The target is an S24 family peptidase from Paraburkholderia, possibly just one domain of the protein. The binding site combines a helix, several strands and neighbouring loops, and the binder is a nanobody of 116 residues.

Target sequence: MTERYLSFPMPNNDMRPRIKAGEAVIYDTQGGAEPGDDVVIELVDGGFIVRELIARTDDGFRLKSYAPSAVGALPTARVAAVYPVVARARPAFMKEIEANQGVQS

Starting nanobody: EVQLVESGGGLVQAGGSLRLFCAASGFTFSGYPMAWLRQAPGKRREWVALINTRGYTVYADSVKDRFTISRDNAKNTVSLQMNSLKPEDTAIYFCARLIRLNADLWGQGTQVTVSS

Backbone model:
Amino acid sequence: MTERYLSFPMPNNDMRPRIKAGEAVIYDTQGGAEPGDDVVIELVDGGFIVRELIARTDDGFRLKSYAPSAVGALPTARVAAVYPVVARARPAFMKEIEANQGVQS
Amino acid sequence: EVQLVESGGGLVQAGGSLRLFCAASGFTFSGYPMAWLRQAPGKRREWVALINTRGYTVYADSVKDRFTISRDNAKNTVSLQMNSLKPEDTAIYFCARLIRLNADLWGQGTQVTVSS
């Protein structure tokens, strides 16, 4: 995979109203995340979660959800990658992007 | 031949407005999502606004509510209306054709300089 920008549909409302379930989360696979960004976190066990990055610490990340509002810590050992979210798009936008290109997914 | 040609750049004072235009030729324009990208000195080129084939739009947070991308499929043009300009908007602006979310073709660019 060499594409810089990728997307997936937000699976839940944990980041509402910043990101609603079903919206496409567009993220930068080559970008560096900064505090204040919403981030896609790839877990070492293959899961993905979406949070706001509050801080990077010596031993992990402080991450925030919005519904419910909560701040938690995630150890570096559980994290495979952190990608900044650069945009949120309606599903209709993404359908027209994916449907009209050669590779459908 | 496949081309994108940007125009409308220039020098403008902070708080001002500018409208960029992009003329497309040599491909089926209505079949492609389009974007405006920008590259500031010493930085990587980044998209600022995307528009799909149906006219739905997506904006980078830094330009949301200030910039408006639009397309005219009858004229094969993409426009970027830029309002409330800031010195941070100073960059070369490129019109781009997208494959999915990534540019596969862009023009020579047009310079926008915002002075304080």
């Amino acid at each position: 995979m060499t594409e810089r920008y990728l997307s997936f549909p937000m699976p839940n409302n944990d980041m509402r109203p910043r990101i609603k379930a079903g919206e496409a989360v567009i993220y930068d696979t080559q970008g560096g995340a900064e505090p204040g960004d919403d981030v896609v976190i790839e877990l070492v066990d293959g899961g993905f979660i979406v949070r706001e990055l509050i801080a990077r610490t010596d031993d992990g990340f402080r991450l925030k959800s919005y519904a419910p509002s909560a701040v938690g810590a995630l150890p570096t050992a559980r994290v495979a990658a952190v990608y900044p979210v650069v945009a949120r798009a309606r599903p209709a936008f993404m359908k027209e992007i994916e449907a009209n290109q050669g590779v459908q997914s | 031949e496949v081309q994108l040609v940007e125009s409308g750049g220039g020098l403008v004072q902070a708080g001002g407005s500018l409208r960029l235009f992009c003329a497309a030729s040599g491909f089926t324009f209505s079949g492609y999502p389009m974007a405006w990208l920008r590259q500031a000195p010493g930085k990587r080129r980044e998209w600022v606004a995307l528009i799909n084939t149906r006219g739905y739009t997506v904006y980078a947070d830094s330009v949301k509510d200030r910039f408006t991308i639009s397309r005219d499929n009858a004229k094969n043009t993409v426009s970027l209306q830029m309002n409330s300009l800031k010195p941070e908007d100073t960059a070369i602006y490129f019109c781009a054709r997208l494959i999915r979310l990534n540019a596969d073709l862009w023009g020579q660019g047009t310079q926008v300089t915002v002075s304080s």

Every structure and every shift in binding described here comes from computation, not experiment. Numbering runs sequentially along each chain and follows no antibody scheme. Swaps are always in the nanobody, and target residues are marked as such. Each variant is built on, and compared with, the current lead, which at first is the starting design.

## Variant 1

P33 in CDR1 rests on target I97, V58 in CDR2 lies against target A89 and F93, and N102 in CDR3 hydrogen-bonds to the backbone of target Y5. What do P33L, V58A and N102T do together?

Result: They are predicted to diminish binding, and no reliable pose emerges. Alanine offers less surface and threonine has less reach than asparagine, but the swaps cannot be judged separately.

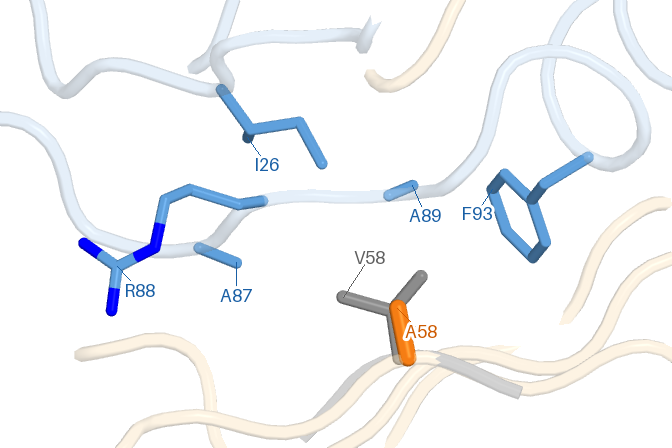
V58A near target R88, A89 and F93, with the old side chain gray, the new one orange and target residues blue. In every panel, a dashed line is a polar contact in that particular model; the text counts only contacts that most of the models share.

## Variant 2

In CDR2, L50 touches target F93, and N52 hydrogen-bonds to that residue's backbone. In CDR3, I99 meets target Q101 and N102 meets target Y5. How does a variant with L50E, N52L, I99N and N102F fare?

Result: The modelled interaction gets much weaker, and the placement is uncertain. Plausibly, a charge beside the target's F93 ring is costly, as is losing the hydrogen-bonding side chains at 52 and 102.

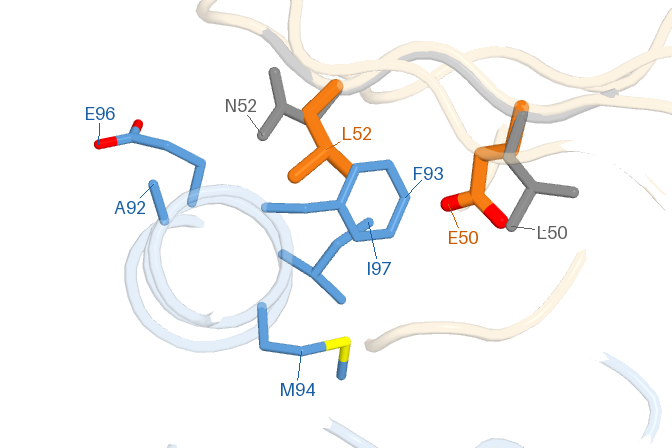
N52L and L50E, overlaid on the earlier pose, near target F93, E96 and I97.

## Variant 3

G31 grazes target N100 and Q101, Y56 covers target R90, A92 and F93, T57 brushes target F93, and N102 bonds to target Y5. What follows from G31F, Y56S, T57L and N102D?

Result: This set is predicted to be very damaging and yields no dependable pose. Aspartate lacks asparagine's hydrogen-bond donor and would put a negative charge near target E3, one possible cause among several.

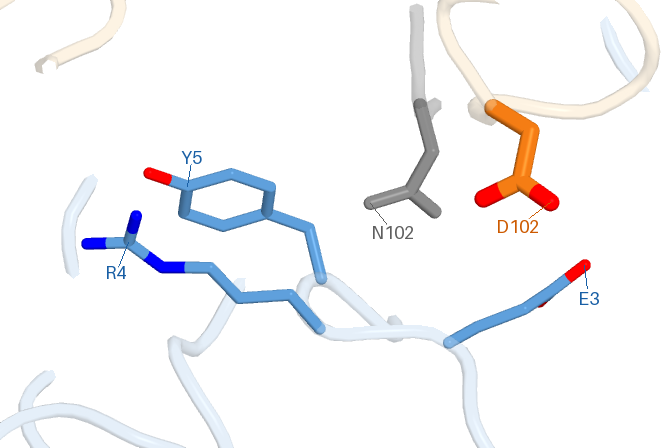
N102D, overlaid on the earlier pose, near target E3, R4 and Y5.

## Variant 4

L101 in CDR3 sits in a hydrophobic pocket formed by target Y5, L6, I26, M94 and I97, while V58 contacts target A89 and F93. Do V58A and L101F help or hurt?

Result: The pair is expected to hurt, and the nanobody cannot be placed with confidence. Phenylalanine may be too bulky for the pocket, although V58A, also present in variant 1, could be responsible.

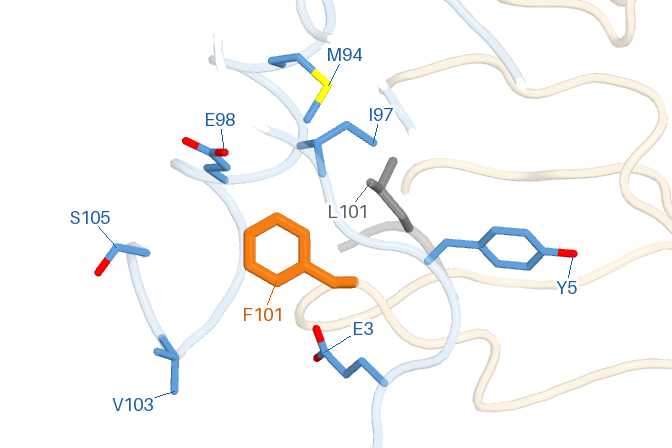
L101F, overlaid on the earlier pose, near target Y5, M94 and I97.

## Variant 5

P33 touches target I97, Y56 lies over target R90, A92 and F93, and A103 in CDR3 has no lasting contact. What is the effect of P33A, Y56E and A103P?

Result: The combination is predicted to be advantageous, and all three swaps enter the current lead. P103 now leans on target Y5, and framework W47 reaches target I26. A33 and E56 make only light contact, and N52 loses its bond to target F93. Proline's added packing and stiffening of CDR3 may outweigh those losses.

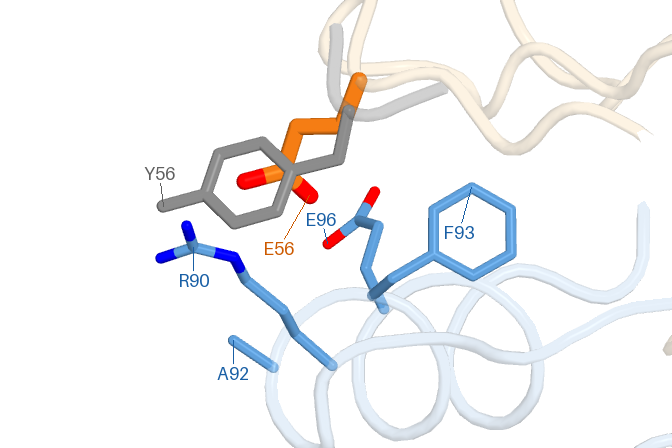
Y56E near target R90, A92, F93 and E96.

## Variant 6

In the new lead, Y32 in CDR1 rests against target G102 and V103, and N102 hydrogen-bonds to the backbone of target R4 and Y5. How do Y32S and N102A change things?

Result: Binding is predicted to diminish. S32 makes no lasting contact, and A102 only skims target E3. The loss of asparagine's hydrogen bonds is a likely cause, though the missing tyrosine ring may matter too.

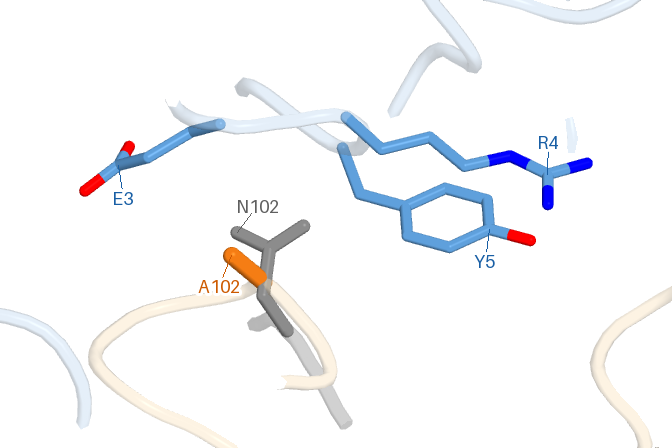
N102A near target E3, R4 and Y5.

## Variant 7

L50 and N52 both touch target F93, L98 in CDR3 has no regular target partner, and L101 occupies the pocket. What happens with L50Y, N52S, L98D and L101V?

Result: These swaps are predicted to be very harmful, leaving no trustworthy pose. Tyrosine might crowd target F93, or aspartate might unsettle the base of CDR3. No single swap can be blamed.

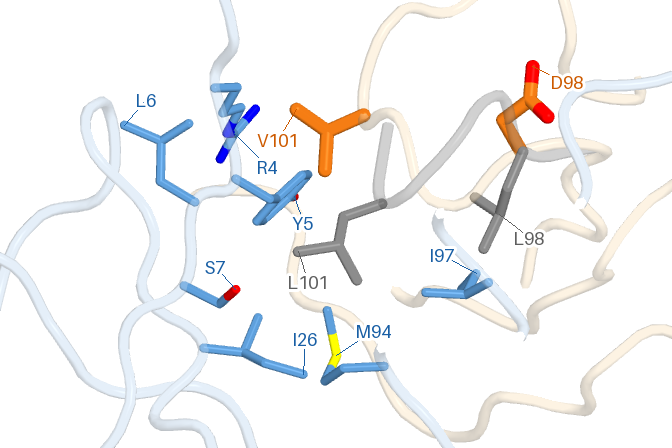
L101V and L98D, overlaid on the earlier pose, near target Y5, L6 and I26.

## Variant 8

R54 in CDR2 lies against target E96, and L101 contacts target Y5, L6, I26 and M94. What do R54K and L101V bring?

Result: They are predicted to boost binding greatly, and both join the current lead. K54 stays against target E96, and V101 keeps target Y5, L6 and I26. N52 and E56 both gain hydrogen bonds to the backbone of target F93, while some framework contacts lapse. The compact valine may let CDR2 settle closer, though lysine could share the credit. L101V also appeared in variant 7, so a group's outcome can hide the worth of one member.

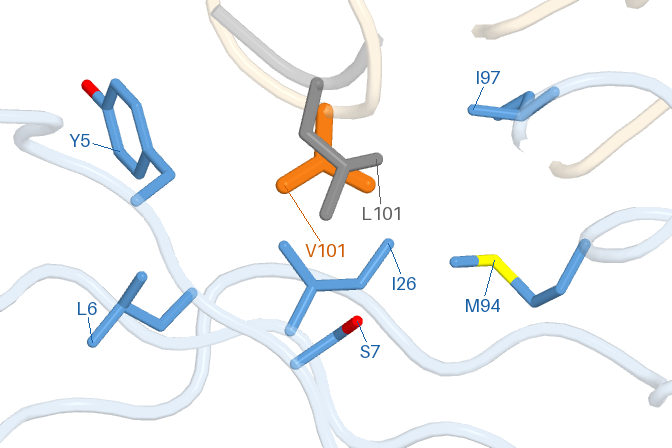
L101V near target Y5, L6, I26 and M94.

## Variant 9

G31 has no lasting contact, K54 meets target E96, R100 grazes target I97 and E98, and P103 leans on target Y5. What comes of G31T, K54Q, R100I and P103K?

Result: The modelled interaction gets far weaker, with no convincing pose. The swaps remove two positive charges near target glutamates and the proline beside target Y5, any of which could matter.

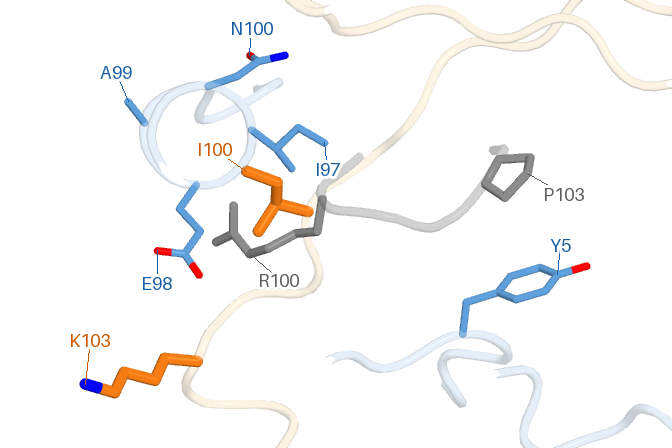
R100I and P103K, overlaid on the earlier pose, near target Y5, I97 and E98.

## Variant 10

Y32 now makes no regular target contact, and V58 lies against target A89 and F93. How do the conservative swaps Y32F and V58I fare?

Result: They are predicted to be harmful. I58 has the same partners as valine, and F32 has none, so the contacts do not explain the decline.

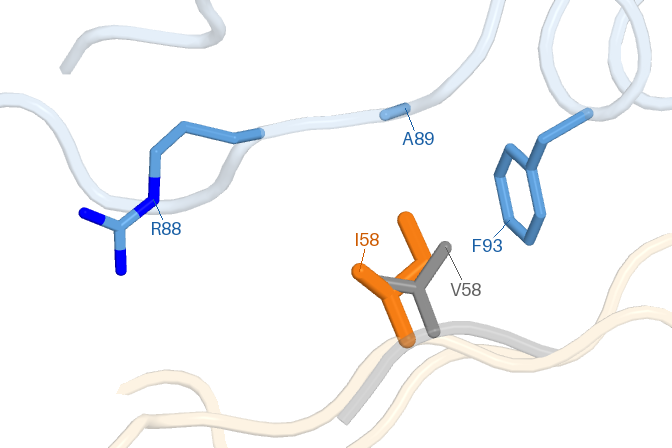
V58I near target R88, A89 and F93.

## Variant 11

E56 rests on target A92 and F93 and hydrogen-bonds to the latter's backbone, while T57 just brushes target F93. What do E56T and T57I do?

Result: The pair is expected to hurt badly. T56 still touches target F93 but loses the hydrogen bond and target A92, and I57 merely grazes target R90. Threonine probably lacks the reach that glutamate has here.

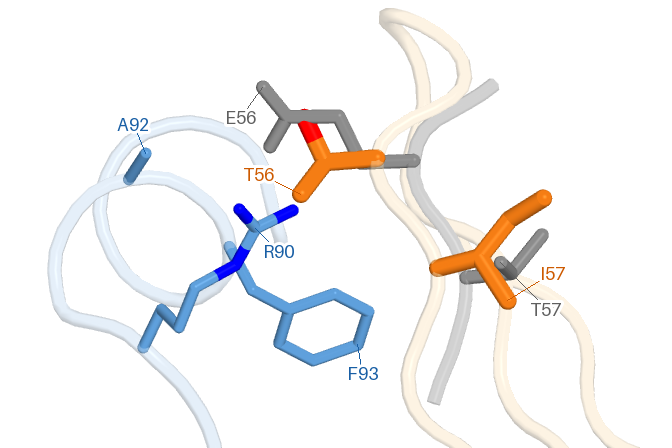
E56T and T57I near target R90, A92 and F93.

## Variant 12

Neither G31 nor Y32 holds a steady target contact, and L50 sits against target F93. What is the effect of G31R, Y32A and L50I?

Result: Predicted binding diminishes sharply. R31 skims target N100, Q101 and G102, A32 has no partner, and I50 adds target I97. Elsewhere, framework R44 loses its salt bridge to target D37 and its bond to target G32, although R45 and W47 gain backbone bonds. The nanobody may have shifted into a less favorable fit.

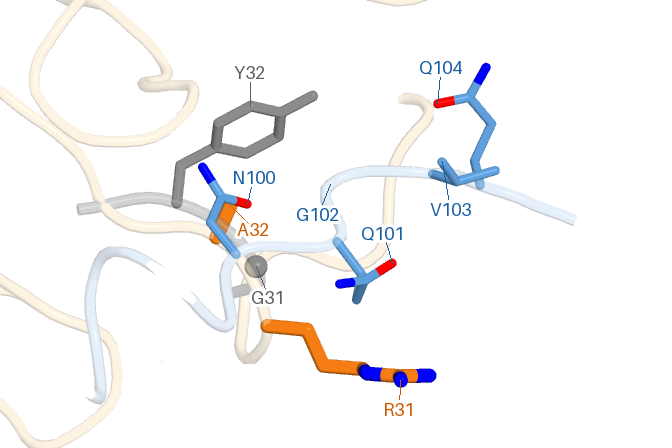
G31R and Y32A near target N100, Q101 and G102.

## Variant 13

In CDR2, I51 grazes target F93, N52 bonds to that residue's backbone, V58 touches target A89 and F93, and Y59 has no lasting contact. How does a variant with I51Y, N52S, V58S and Y59T compare?

Result: The set is predicted to be helpful, and all four swaps pass into the current lead. S52 hydrogen-bonds to target E96, S58 bonds to the backbone of target R88, and R44 gains a salt bridge with target E34. Y51 and T59 add no contacts, and E56 loses its bond to target F93. The serines seem the likeliest contributors, as each brings a hydroxyl to a polar partner.

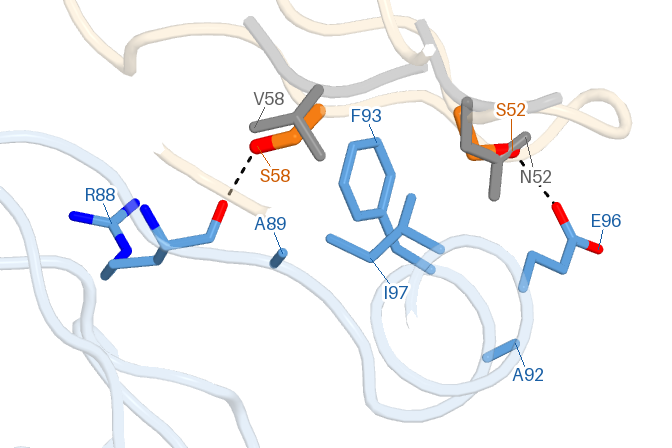
N52S and V58S near target R88, A89, F93 and E96.

## Variant 14

T28 in CDR1 has no regular target partner, and K54 lies along target E96. What follows from T28A and K54N?

Result: The modelled interaction gets weaker. A28 makes no contact, N54 hardly reaches target E96, and R44 loses its bridge to target E34. A long, positive side chain probably suits the neighbouring glutamate better than a short, neutral one.

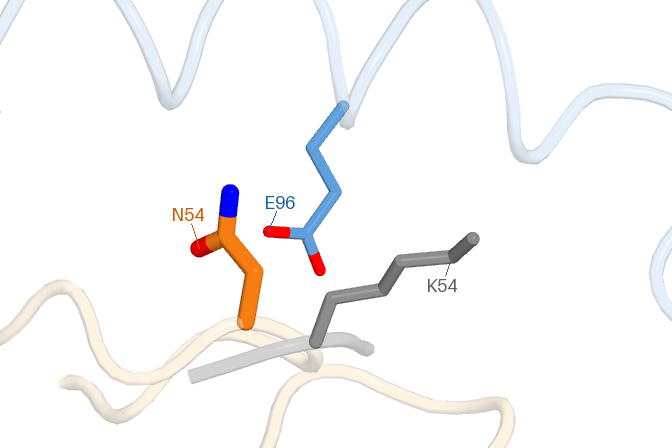
K54N beside target E96.

## Variant 15

A33 brushes target I97, S52 bonds to target E96, G55 grazes the same glutamate, and V101 sits among target Y5, L6, I26 and M94. What happens with A33V, S52K, G55R and V101I?

Result: They are predicted to be highly damaging, and no pose is dependable. Every swap adds bulk, so crowding against the helix or in the pocket is a reasonable guess.

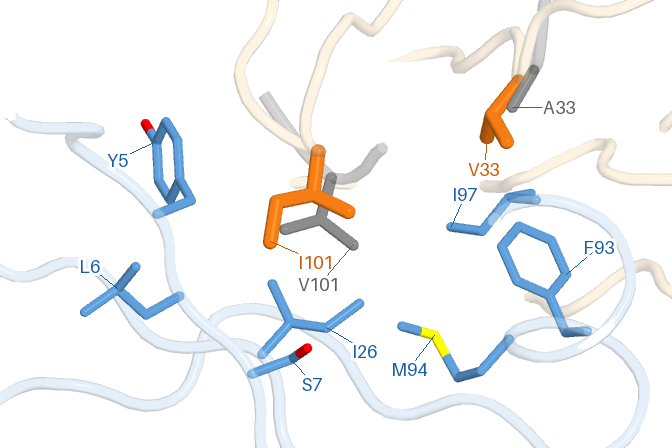
V101I and A33V, overlaid on the earlier pose, near target Y5, I26, M94 and I97.

## Variant 16

L50 rests on target F93, which Y51 only skims. E56 now forms a salt bridge with target R90 and lies against target A92, F93 and E96. How do L50E, Y51L and E56D fare?

Result: This trio is expected to hurt severely, and the placement becomes uncertain. As in variant 2, L50E would put a charge against an aromatic ring. Aspartate may also be too short to reach target R90.

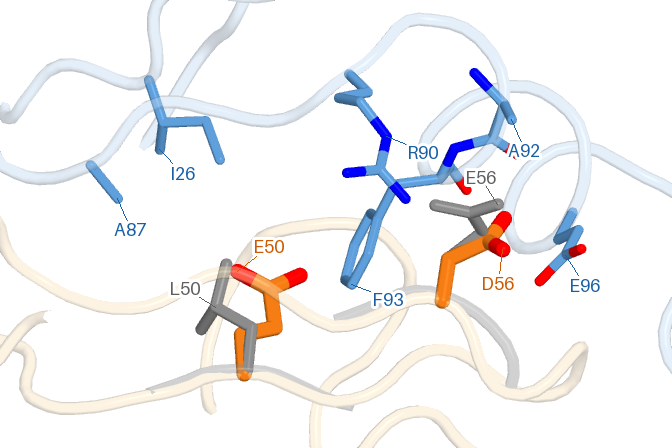
E56D and L50E, overlaid on the earlier pose, near target R90, F93 and E96.

## Variant 17

S52 and T53 hydrogen-bond to target E96, S58 bonds to target R88, and V101 fills the pocket. What do S52T, T53I, S58I and V101F do?

Result: Binding is predicted to diminish greatly, with no reliable pose. The isoleucines remove hydroxyls from bonding positions, and phenylalanine may overfill the pocket, as suspected in variant 4.

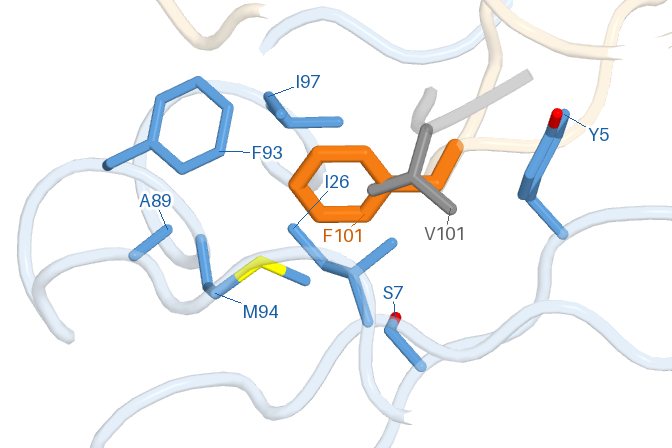
V101F near target Y5, I26, M94 and I97.

## Variant 18

S52 bonds to target E96, E56 pairs with target R90, and S58 bonds to target R88. What happens when S52N, E56Y and S58V restore the starting residues?

Result: The reversal is predicted to be very harmful and gives no settled pose. It removes the serine hydroxyls and the glutamate's charge, which suggests that these polar groups matter collectively. Residues that were accommodated at the start may no longer fit once their neighbours have changed.

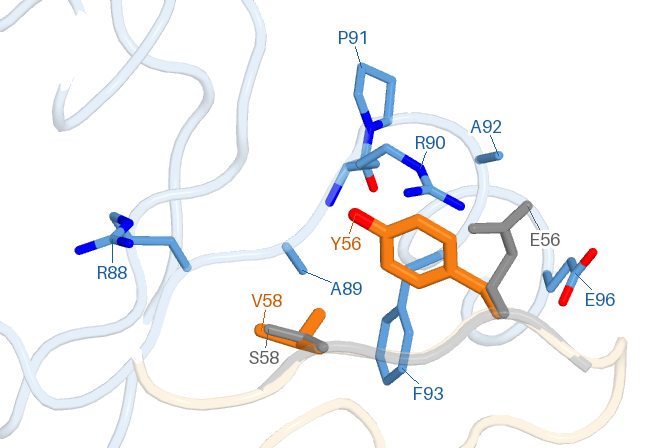
E56Y and S58V, overlaid on the earlier pose, near target R88, R90 and F93.

## The final design

The best design is variant 13, which carries P33A, I51Y, N52S, R54K, Y56E, V58S, Y59T, L101V and A103P. Its interface is modelled with confidence, and it is predicted to bind far more strongly than the start.

Final nanobody: EVQLVESGGGLVQAGGSLRLFCAASGFTFSGYAMAWLRQAPGKRREWVALYSTKGETSTADSVKDRFTISRDNAKNTVSLQMNSLKPEDTAIYFCARLIRVNPDLWGQGTQVTVSS

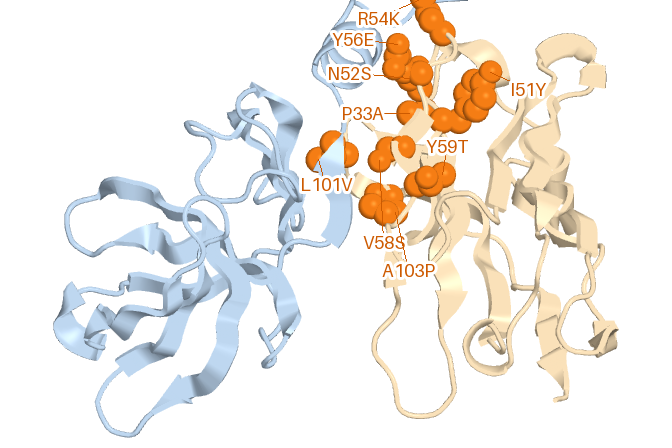
The final complex, with the target pale blue, the nanobody pale orange and the side chains that differ from the start as orange spheres.

## What this target wants

Because the swaps came in groups, preferences at single positions are inferences. In CDR3, the predictions favor a compact hydrophobic residue, valine, at 101, in the pocket of target Y5, L6, I26 and M94. They also favor asparagine at 102 to bond with the target backbone at R4 and Y5, proline at 103 against target Y5, and arginine at 100 near target E3.

In CDR2, they favor leucine at 50 against target F93, surrounded by polar side chains. These are serine at 52, threonine at 53 and lysine at 54 for target E96, glutamate at 56 for target R90, and serine at 58 for the backbone of target R88. The framework, unchanged throughout, supplies W47 against the target's strands, R44 for target E34 and D37, and D61 for target R88.

The predictions argue against bulk at 101, a negative charge at 50, shorter side chains at 54 or 56, and replacing N102 or the hydroxyl at 58. They also suggest caution at 31 and 32, where every variant carrying a swap is predicted to bind more weakly than its lead.